User: Which surface of the target does this minibinder cover? The target is a Flavobacteriaceae histidine kinase, possibly just one domain of it, and the binder has 63 residues.

Target sequence: MTDLTIFYTDDDEDDLNIFTDAVESIPEKIQLLTYTGGEKLLDAIYNPPPTPHMVFLDLNMPGKNGFDVLSELRNSGENNIPVIIFSTSSEPGIIEKCRFLGANLFITKPILMKDIVKSIQHALAINWKEFVPNSNNFVYKA

Starting binder: MSTKKEIKLIEAQLRLLKRYMKKYIKKYKKGGENKKEFRKFFKKIYKLYKKTRKELKKAKKKQ

Predicted starting complex, target first:
Amino acid sequence: MTDLTIFYTDDDEDDLNIFTDAVESIPEKIQLLTYTGGEKLLDAIYNPPPTPHMVFLDLNMPGKNGFDVLSELRNSGENNIPVIIFSTSSEPGIIEKCRFLGANLFITKPILMKDIVKSIQHALAINWKEFVPNSNNFVYKA
Amino acid sequence: MSTKKEIKLIEAQLRLLKRYMKKYIKKYKKGGENKKEFRKFFKKIYKLYKKTRKELKKAKKKQ
Repeated sequence: MTDLTIFYTDDDEDDLNIFTDAVESIPEKIQLLTYTGGEKLLDAIYNPPPTPHMVFLDLNMPGKNGFDVLSELRNSGENNIPVIIFSTSSEPGIIEKCRFLGANLFITKPILMKDIVKSIQHALAINWKEFVPNSNNFVYKA
Repeated sequence: MSTKKEIKLIEAQLRLLKRYMKKYIKKYKKGGENKKEFRKFFKKIYKLYKKTRKELKKAKKKQ
């Protein structure tokens, strides 16, 4: 049985470690791969195995930022991978831009570990083949 | 959840709270129009940090 594979990209090592700890607390078997930049994430996606079942993506990274990564993915042959934005921002303009660019879900980074865990579990429970983002379901708050 | 997993999650919670406390004390020291808001948020996080430290101590006693 193949484990679920999650890619997470964030230039902040502490945020990567926090996300890793959250994933480890989840009972499902998950292969988590973390990347410190958008170019490294794209290289990994374009050079499987593994192929991610979903990608958690920070917006603010040096070089190729989260918007750049999202745009490139949606214009590539890998345009159906679910992308979850995982950001400290809650500005409506940023949220709308992410939805327009083709992100599947937007999560504002919580301050409680239990809420980070709940956020990951929410994304794991979505049937992405049937999920259509709209103004009511695009933003998840744990 | 095992006691070892519980402790690990509580320790991660402490790291997250420390990160936010460091961020907002830096913002408070820089000053500006939002100084009062930064202080209020820091106090909220600090209260949660103290509570989380007590949880860690209790969980380690179970080990």

Advisor: It covers an acidic stretch, from target D12 to S25, and a neighboring hydrophobic patch formed by I18, I111, L112 and M113. The binder's first helix makes most of the contact, while its second reaches target I111 and L112. All structures and binding effects here are computed, not measured.

User: Could L9→E boost the binder's affinity?

Advisor: No, predicted binding drops. Binder L9, in the first helix, rests against target S25, and with glutamate no reliable bound arrangement emerges. A negative charge probably sits poorly beside the target's acidic helix. The starting design remains the current lead.

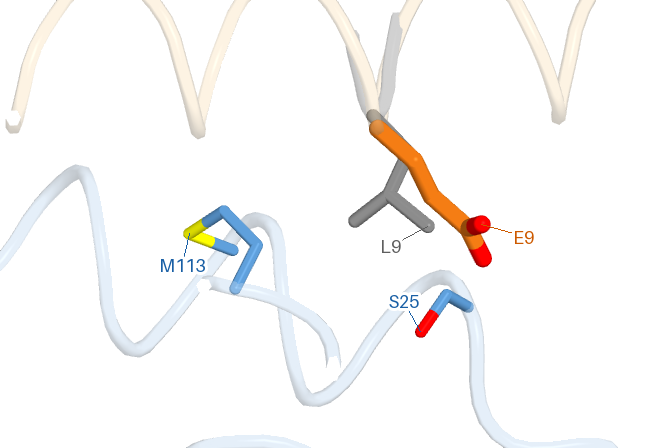
L9→E is overlaid on the earlier pose, with the old side chain gray, the new one orange, and target S25 and M113 blue. The close-ups each come from a single predicted structure, whose polar contacts are dashed; some don't hold up in repeat predictions, and the text doesn't count them.

User: How would you tag the K5→M/K47→Q variant: better, worse or a tie?

Advisor: Better, by prediction, so it becomes the current lead. Binder K5 has no steady partner, whereas methionine lies against target E24 and S25. Position 47, in the second helix, makes no lasting contact either way, and binder L48 loses its packing against target L112. The added methionine contact plausibly explains the gain, but neither substitution is tested alone.

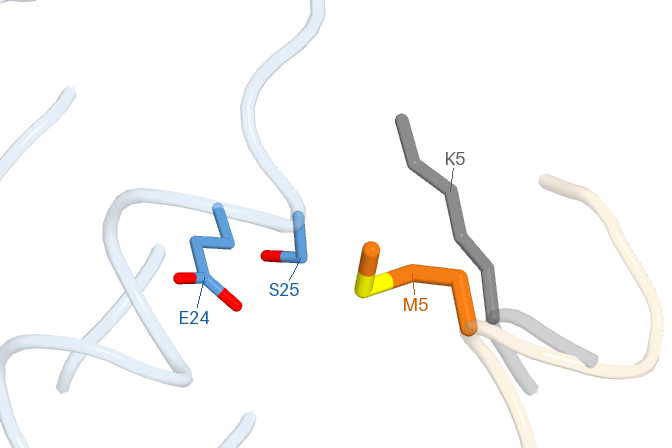
K5→M is shown with target E24 and S25.

User: Does R15→Y strengthen binding?

Advisor: No, modelled binding gets weaker. Binder R15, in the first helix, forms a salt bridge with target D21, while the tyrosine variant cannot be placed with confidence. Either the lost charge or the bulky ring could be responsible.

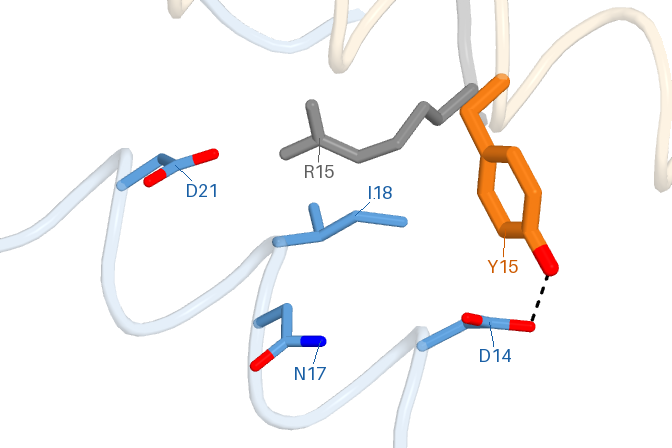
R15→Y appears beside target D14, N17, I18 and D21.

User: Does R15→E compromise binding relative to the current lead?

Advisor: Yes, severely, according to the prediction. The pairing with target D21 gives way to an uncertain complex. Glutamate would bring a negative charge near target D14 and D21, so repulsion is a reasonable inference.

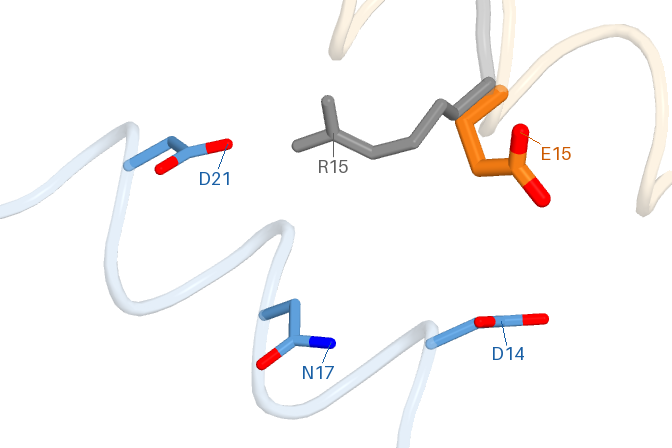
R15→E is drawn with target D14, N17 and D21.

User: Is L16→I harmful or helpful?

Advisor: Helpful, the prediction suggests, and it joins the current lead. Binder L16, in the first helix, contacts target I18 and I111. Isoleucine keeps both and adds M113, although binder A12 loses contact with target D21. Branching closer to the backbone seems to fit this hydrophobic patch better.

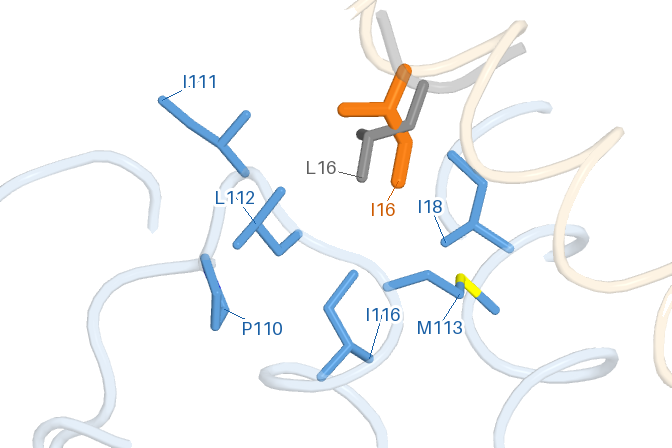
L16→I is shown among target I18, P110, I111, L112, M113 and I116.

User: Could Q13→S/R19→G raise affinity?

Advisor: No, expected binding falls sharply. Binder Q13 hydrogen-bonds to the backbone of target I111 and M113 and leans on L112 and M113, while binder R19 forms salt bridges with target D12 and D15. The variant has no dependable pose. Serine may be too short, and glycine removes the charge and may loosen the first helix, but their effects cannot be separated.

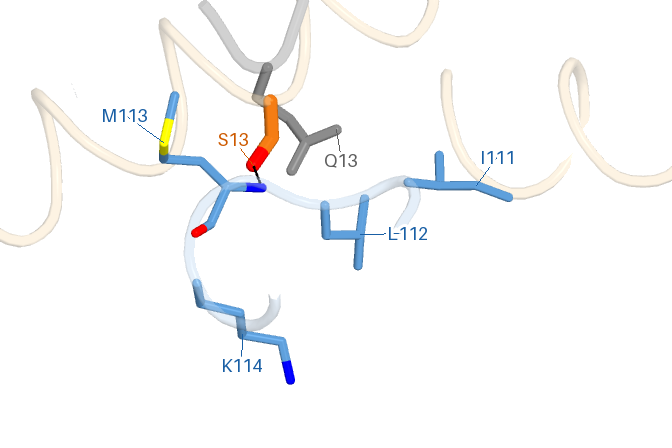
Q13→S appears with target I111, L112, M113 and K114.

User: Is Q47→K/K51→E better, worse or a tie?

Advisor: A predicted tie. Neither second-helix position engages the target steadily, before or after, which may be why the charge changes matter little. The current lead keeps Q47 and K51.

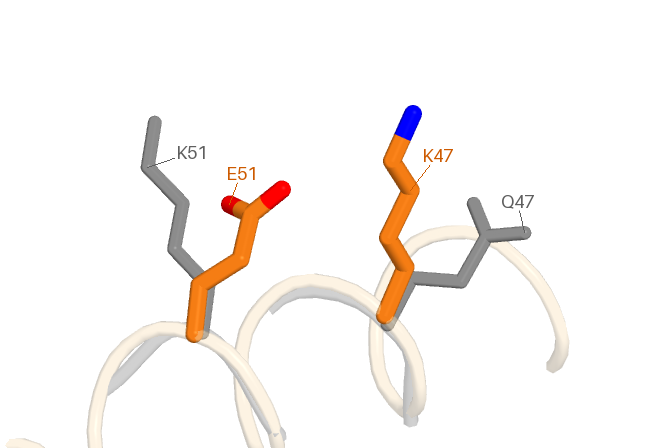
Q47→K/K51→E is shown with no target residue close enough to draw.

User: Does F41→Y make binding stronger?

Advisor: No, computed binding is far weaker. In the current lead, F41 reaches from the second helix to target I111, and with tyrosine the binder finds no convincing placement. The added hydroxyl may crowd this nonpolar spot or be buried without a partner.

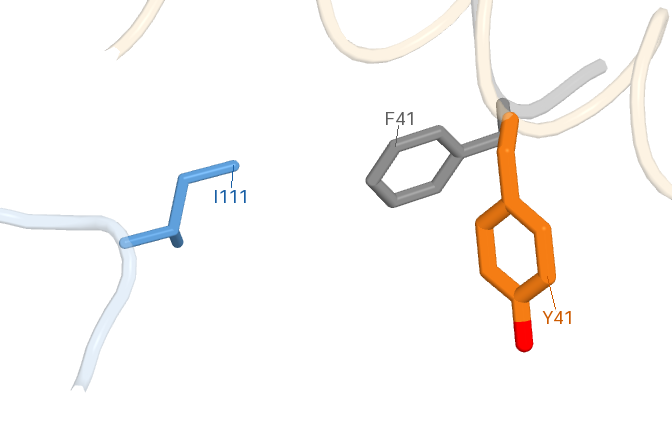
F41→Y is drawn beside target I111.

User: Does L9→A set the current lead back?

Advisor: Yes, the predicted loss is large. Binder L9 now lies against target D21 and S25, and the alanine variant yields no trustworthy complex. A methyl group is probably too small to fill the space leucine occupies.

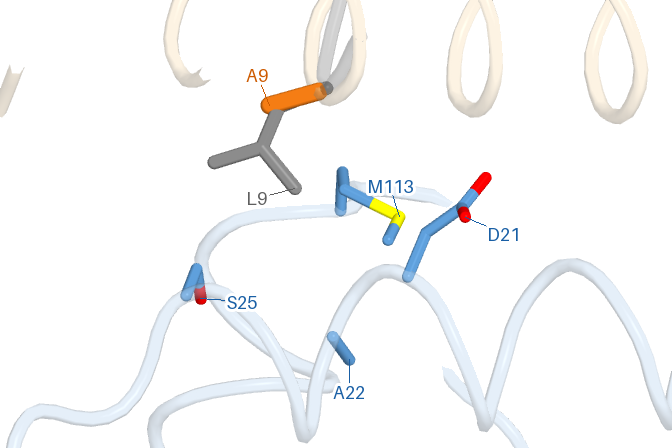
L9→A is overlaid on the earlier pose with target D21, A22, S25 and M113.

User: Does K27→L help or harm?

Advisor: Neither, apparently, as modelled binding stays level. At this position late in the first helix, neither lysine nor leucine holds a target contact, so the new hydrophobic surface seems to go unused. K27 stays.

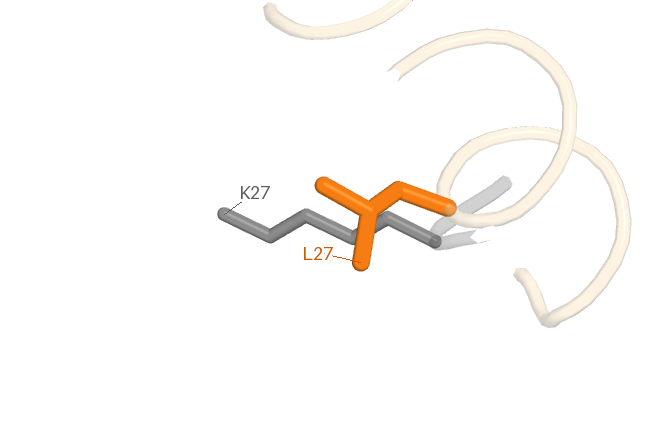
K27→L appears with no target residue near enough to show.

User: Could Y20→Q boost binding?

Advisor: Yes, binding is predicted to improve, and Q20 is carried forward. Both side chains reach from the first helix to target I111. Glutamine is smaller and more flexible, but the unchanged contact does not explain the gain.

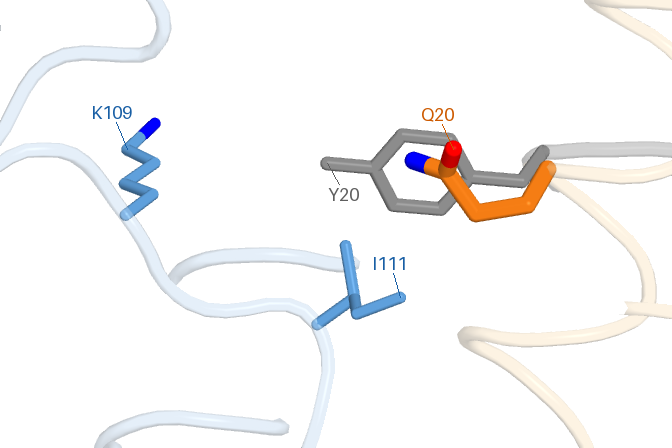
Y20→Q is shown with target K109 and I111.

User: Which tag fits R15→Q: better, worse or tie?

Advisor: Worse, by a wide predicted margin. Neutral glutamine cannot reproduce arginine's salt bridge to target D21, and the variant's placement is uncertain. A flexible polar side chain appears to offer nothing in exchange.

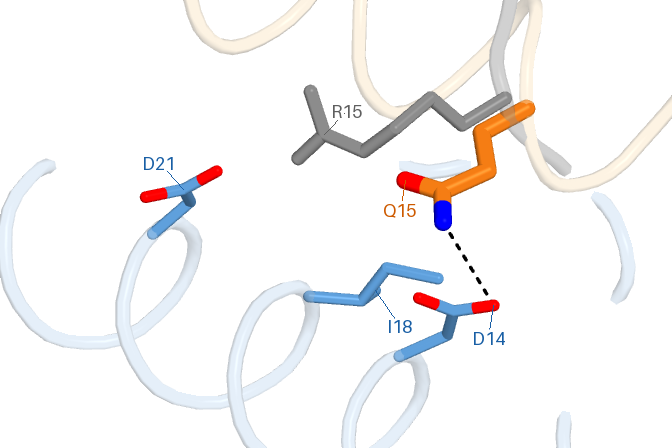
R15→Q is drawn with target D14, I18 and D21.

User: Does K8→S strengthen the interaction?

Advisor: No, it is expected to be much weaker. Binder K8, in the first helix, now forms salt bridges with target D21 and E24, whereas the serine variant has no reliable docking position. Serine lacks both the charge and the reach, which likely accounts for the loss.

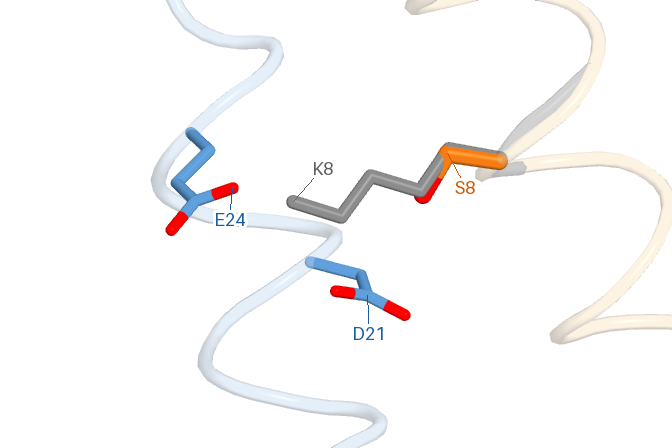
K8→S is overlaid on the earlier pose beside target D21 and E24.

User: Does L9→M/L48→P compromise binding?

Advisor: Yes, heavily, in the prediction. Methionine keeps binder L9's contacts with target D21 and S25 and adds A22 and M113. Binder L48 only grazes target L112, and proline makes no steady contact. Proline may disrupt the second helix and outweigh the extra packing, but methionine's own effect is unknown. Neither substitution is kept.

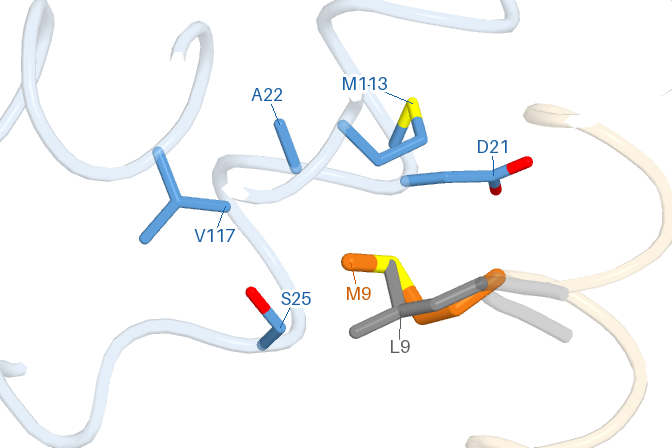
L9→M appears among target D21, A22, S25, M113 and V117.

User: Is L9→N harmful or helpful?

Advisor: Very harmful, going by the prediction. Leucine's fit against target D21 and S25 is replaced by an unresolved pose. Asparagine is close in size but polar. Together with the glutamate and alanine variants, this suggests the position needs both bulk and hydrophobicity.

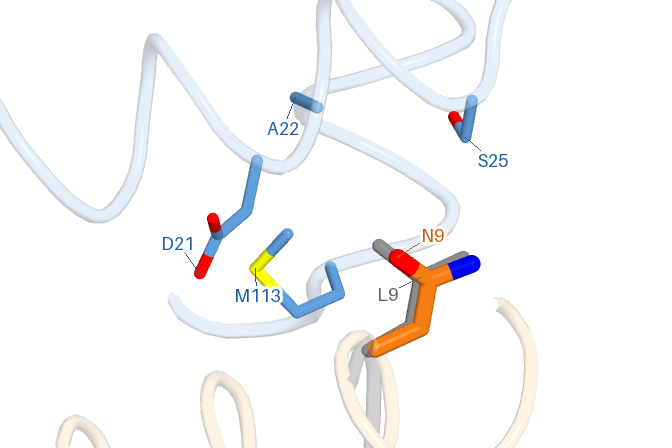
L9→N is overlaid on the earlier pose near target D21, A22, S25 and M113.

User: Could Q13→V improve affinity?

Advisor: No, computed binding drops steeply, with no well-defined complex. Valine's side chain cannot make glutamine's hydrogen bonds to the backbone of target I111 and M113. This variant isolates binder position 13 and suggests that the backbone beside the hydrophobic patch needs a polar partner.

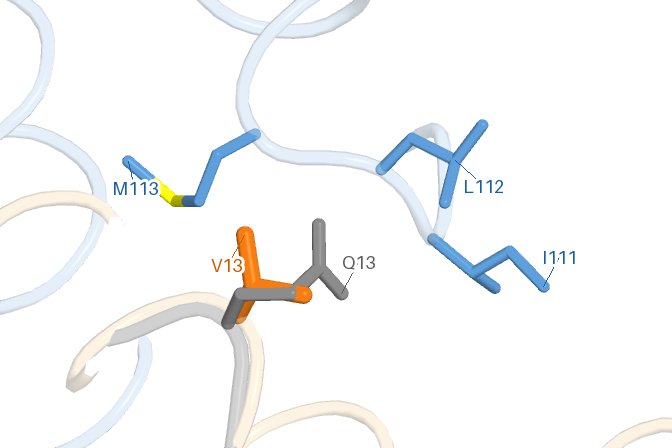
Q13→V is overlaid on the earlier pose with target I111, L112 and M113.

User: Would you call A12→V better, worse or a tie?

Advisor: Far worse, as modelled. Binder A12, in the first helix, touches target M113, and valine adds I18 and D21. Binder L9 also gains target M113, and binder L48 gains target L112. However, binder R15 loses its salt bridge to target D21, and binder I16 loses target M113. The extra bulk seems to shift the helix into a poorer fit despite the new contacts.

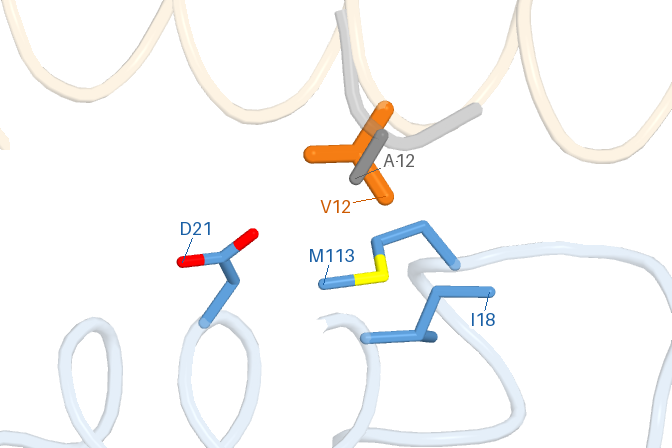
A12→V is shown with target I18, D21 and M113.

User: Does R15→V strengthen binding?

Advisor: Yes, predicted binding strengthens, making this the current lead. Valine gives up the salt bridge to target D21 and settles against target D14. The charge is therefore dispensable here. A compact nonpolar side chain may supply a fit that tyrosine, glutamate and glutamine do not.

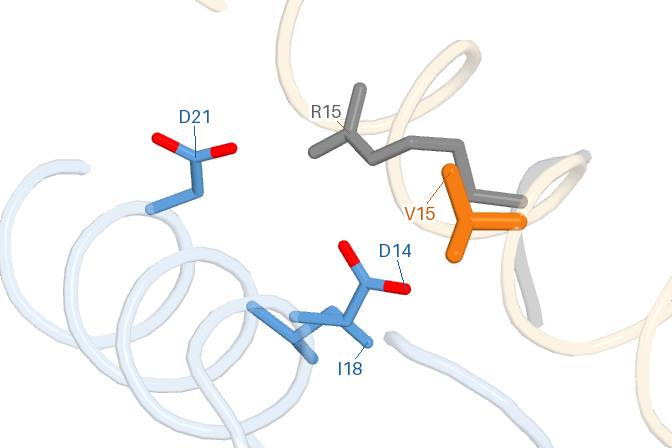
R15→V is drawn beside target D14, I18 and D21.

User: Which design is best overall?

Advisor: The one carrying K5→M/R15→V/L16→I/Y20→Q/K47→Q, which has a confidently modelled interface and is predicted to bind far better than the start.

Its sequence is: MSTKMEIKLIEAQLVILKRQMKKYIKKYKKGGENKKEFRKFFKKIYQLYKKTRKELKKAKKKQ

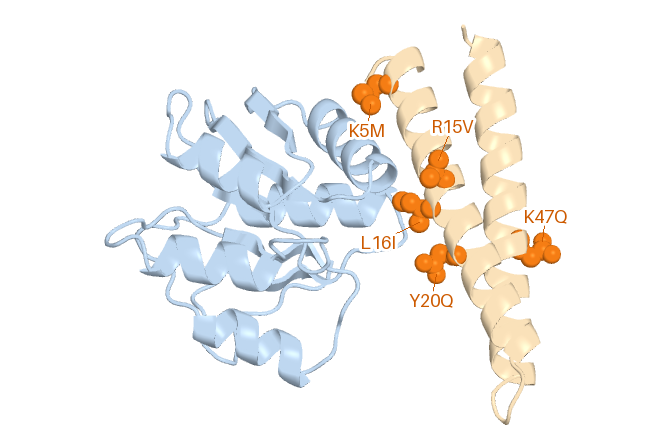
The final complex shows the target in pale blue and the binder in pale orange, with side chains that differ from the start as orange spheres.

User: What does this target want from a binder?

Advisor: The predictions favor an interface carried by the first helix, with positive charges flanking a mostly nonpolar center. Binder K8 pairs with target D21 and E24, and binder R19 with target D12 and D15, though R19 is never changed alone. Sizable hydrophobic side chains, binder M5 and L9, cover the target helix around D21 and S25.

In the center, they favor a small alanine at binder position 12 against target M113, glutamine at 13 for backbone hydrogen bonds, valine at 15 against target D14, and isoleucine at 16 across target I18, I111 and M113. Beside target I111, glutamine at binder position 20 and phenylalanine at 41 each fare better than tyrosine.

They disfavor shortening and neutralizing K8, small or polar residues at 9, extra bulk at 12, losing the amide at 13, and tyrosine, glutamate or glutamine at 15. Proline and glycine within the helices look risky, although each appears only alongside another substitution. The changes tried at 27, 47 and 51, away from the target, show no clear benefit of their own.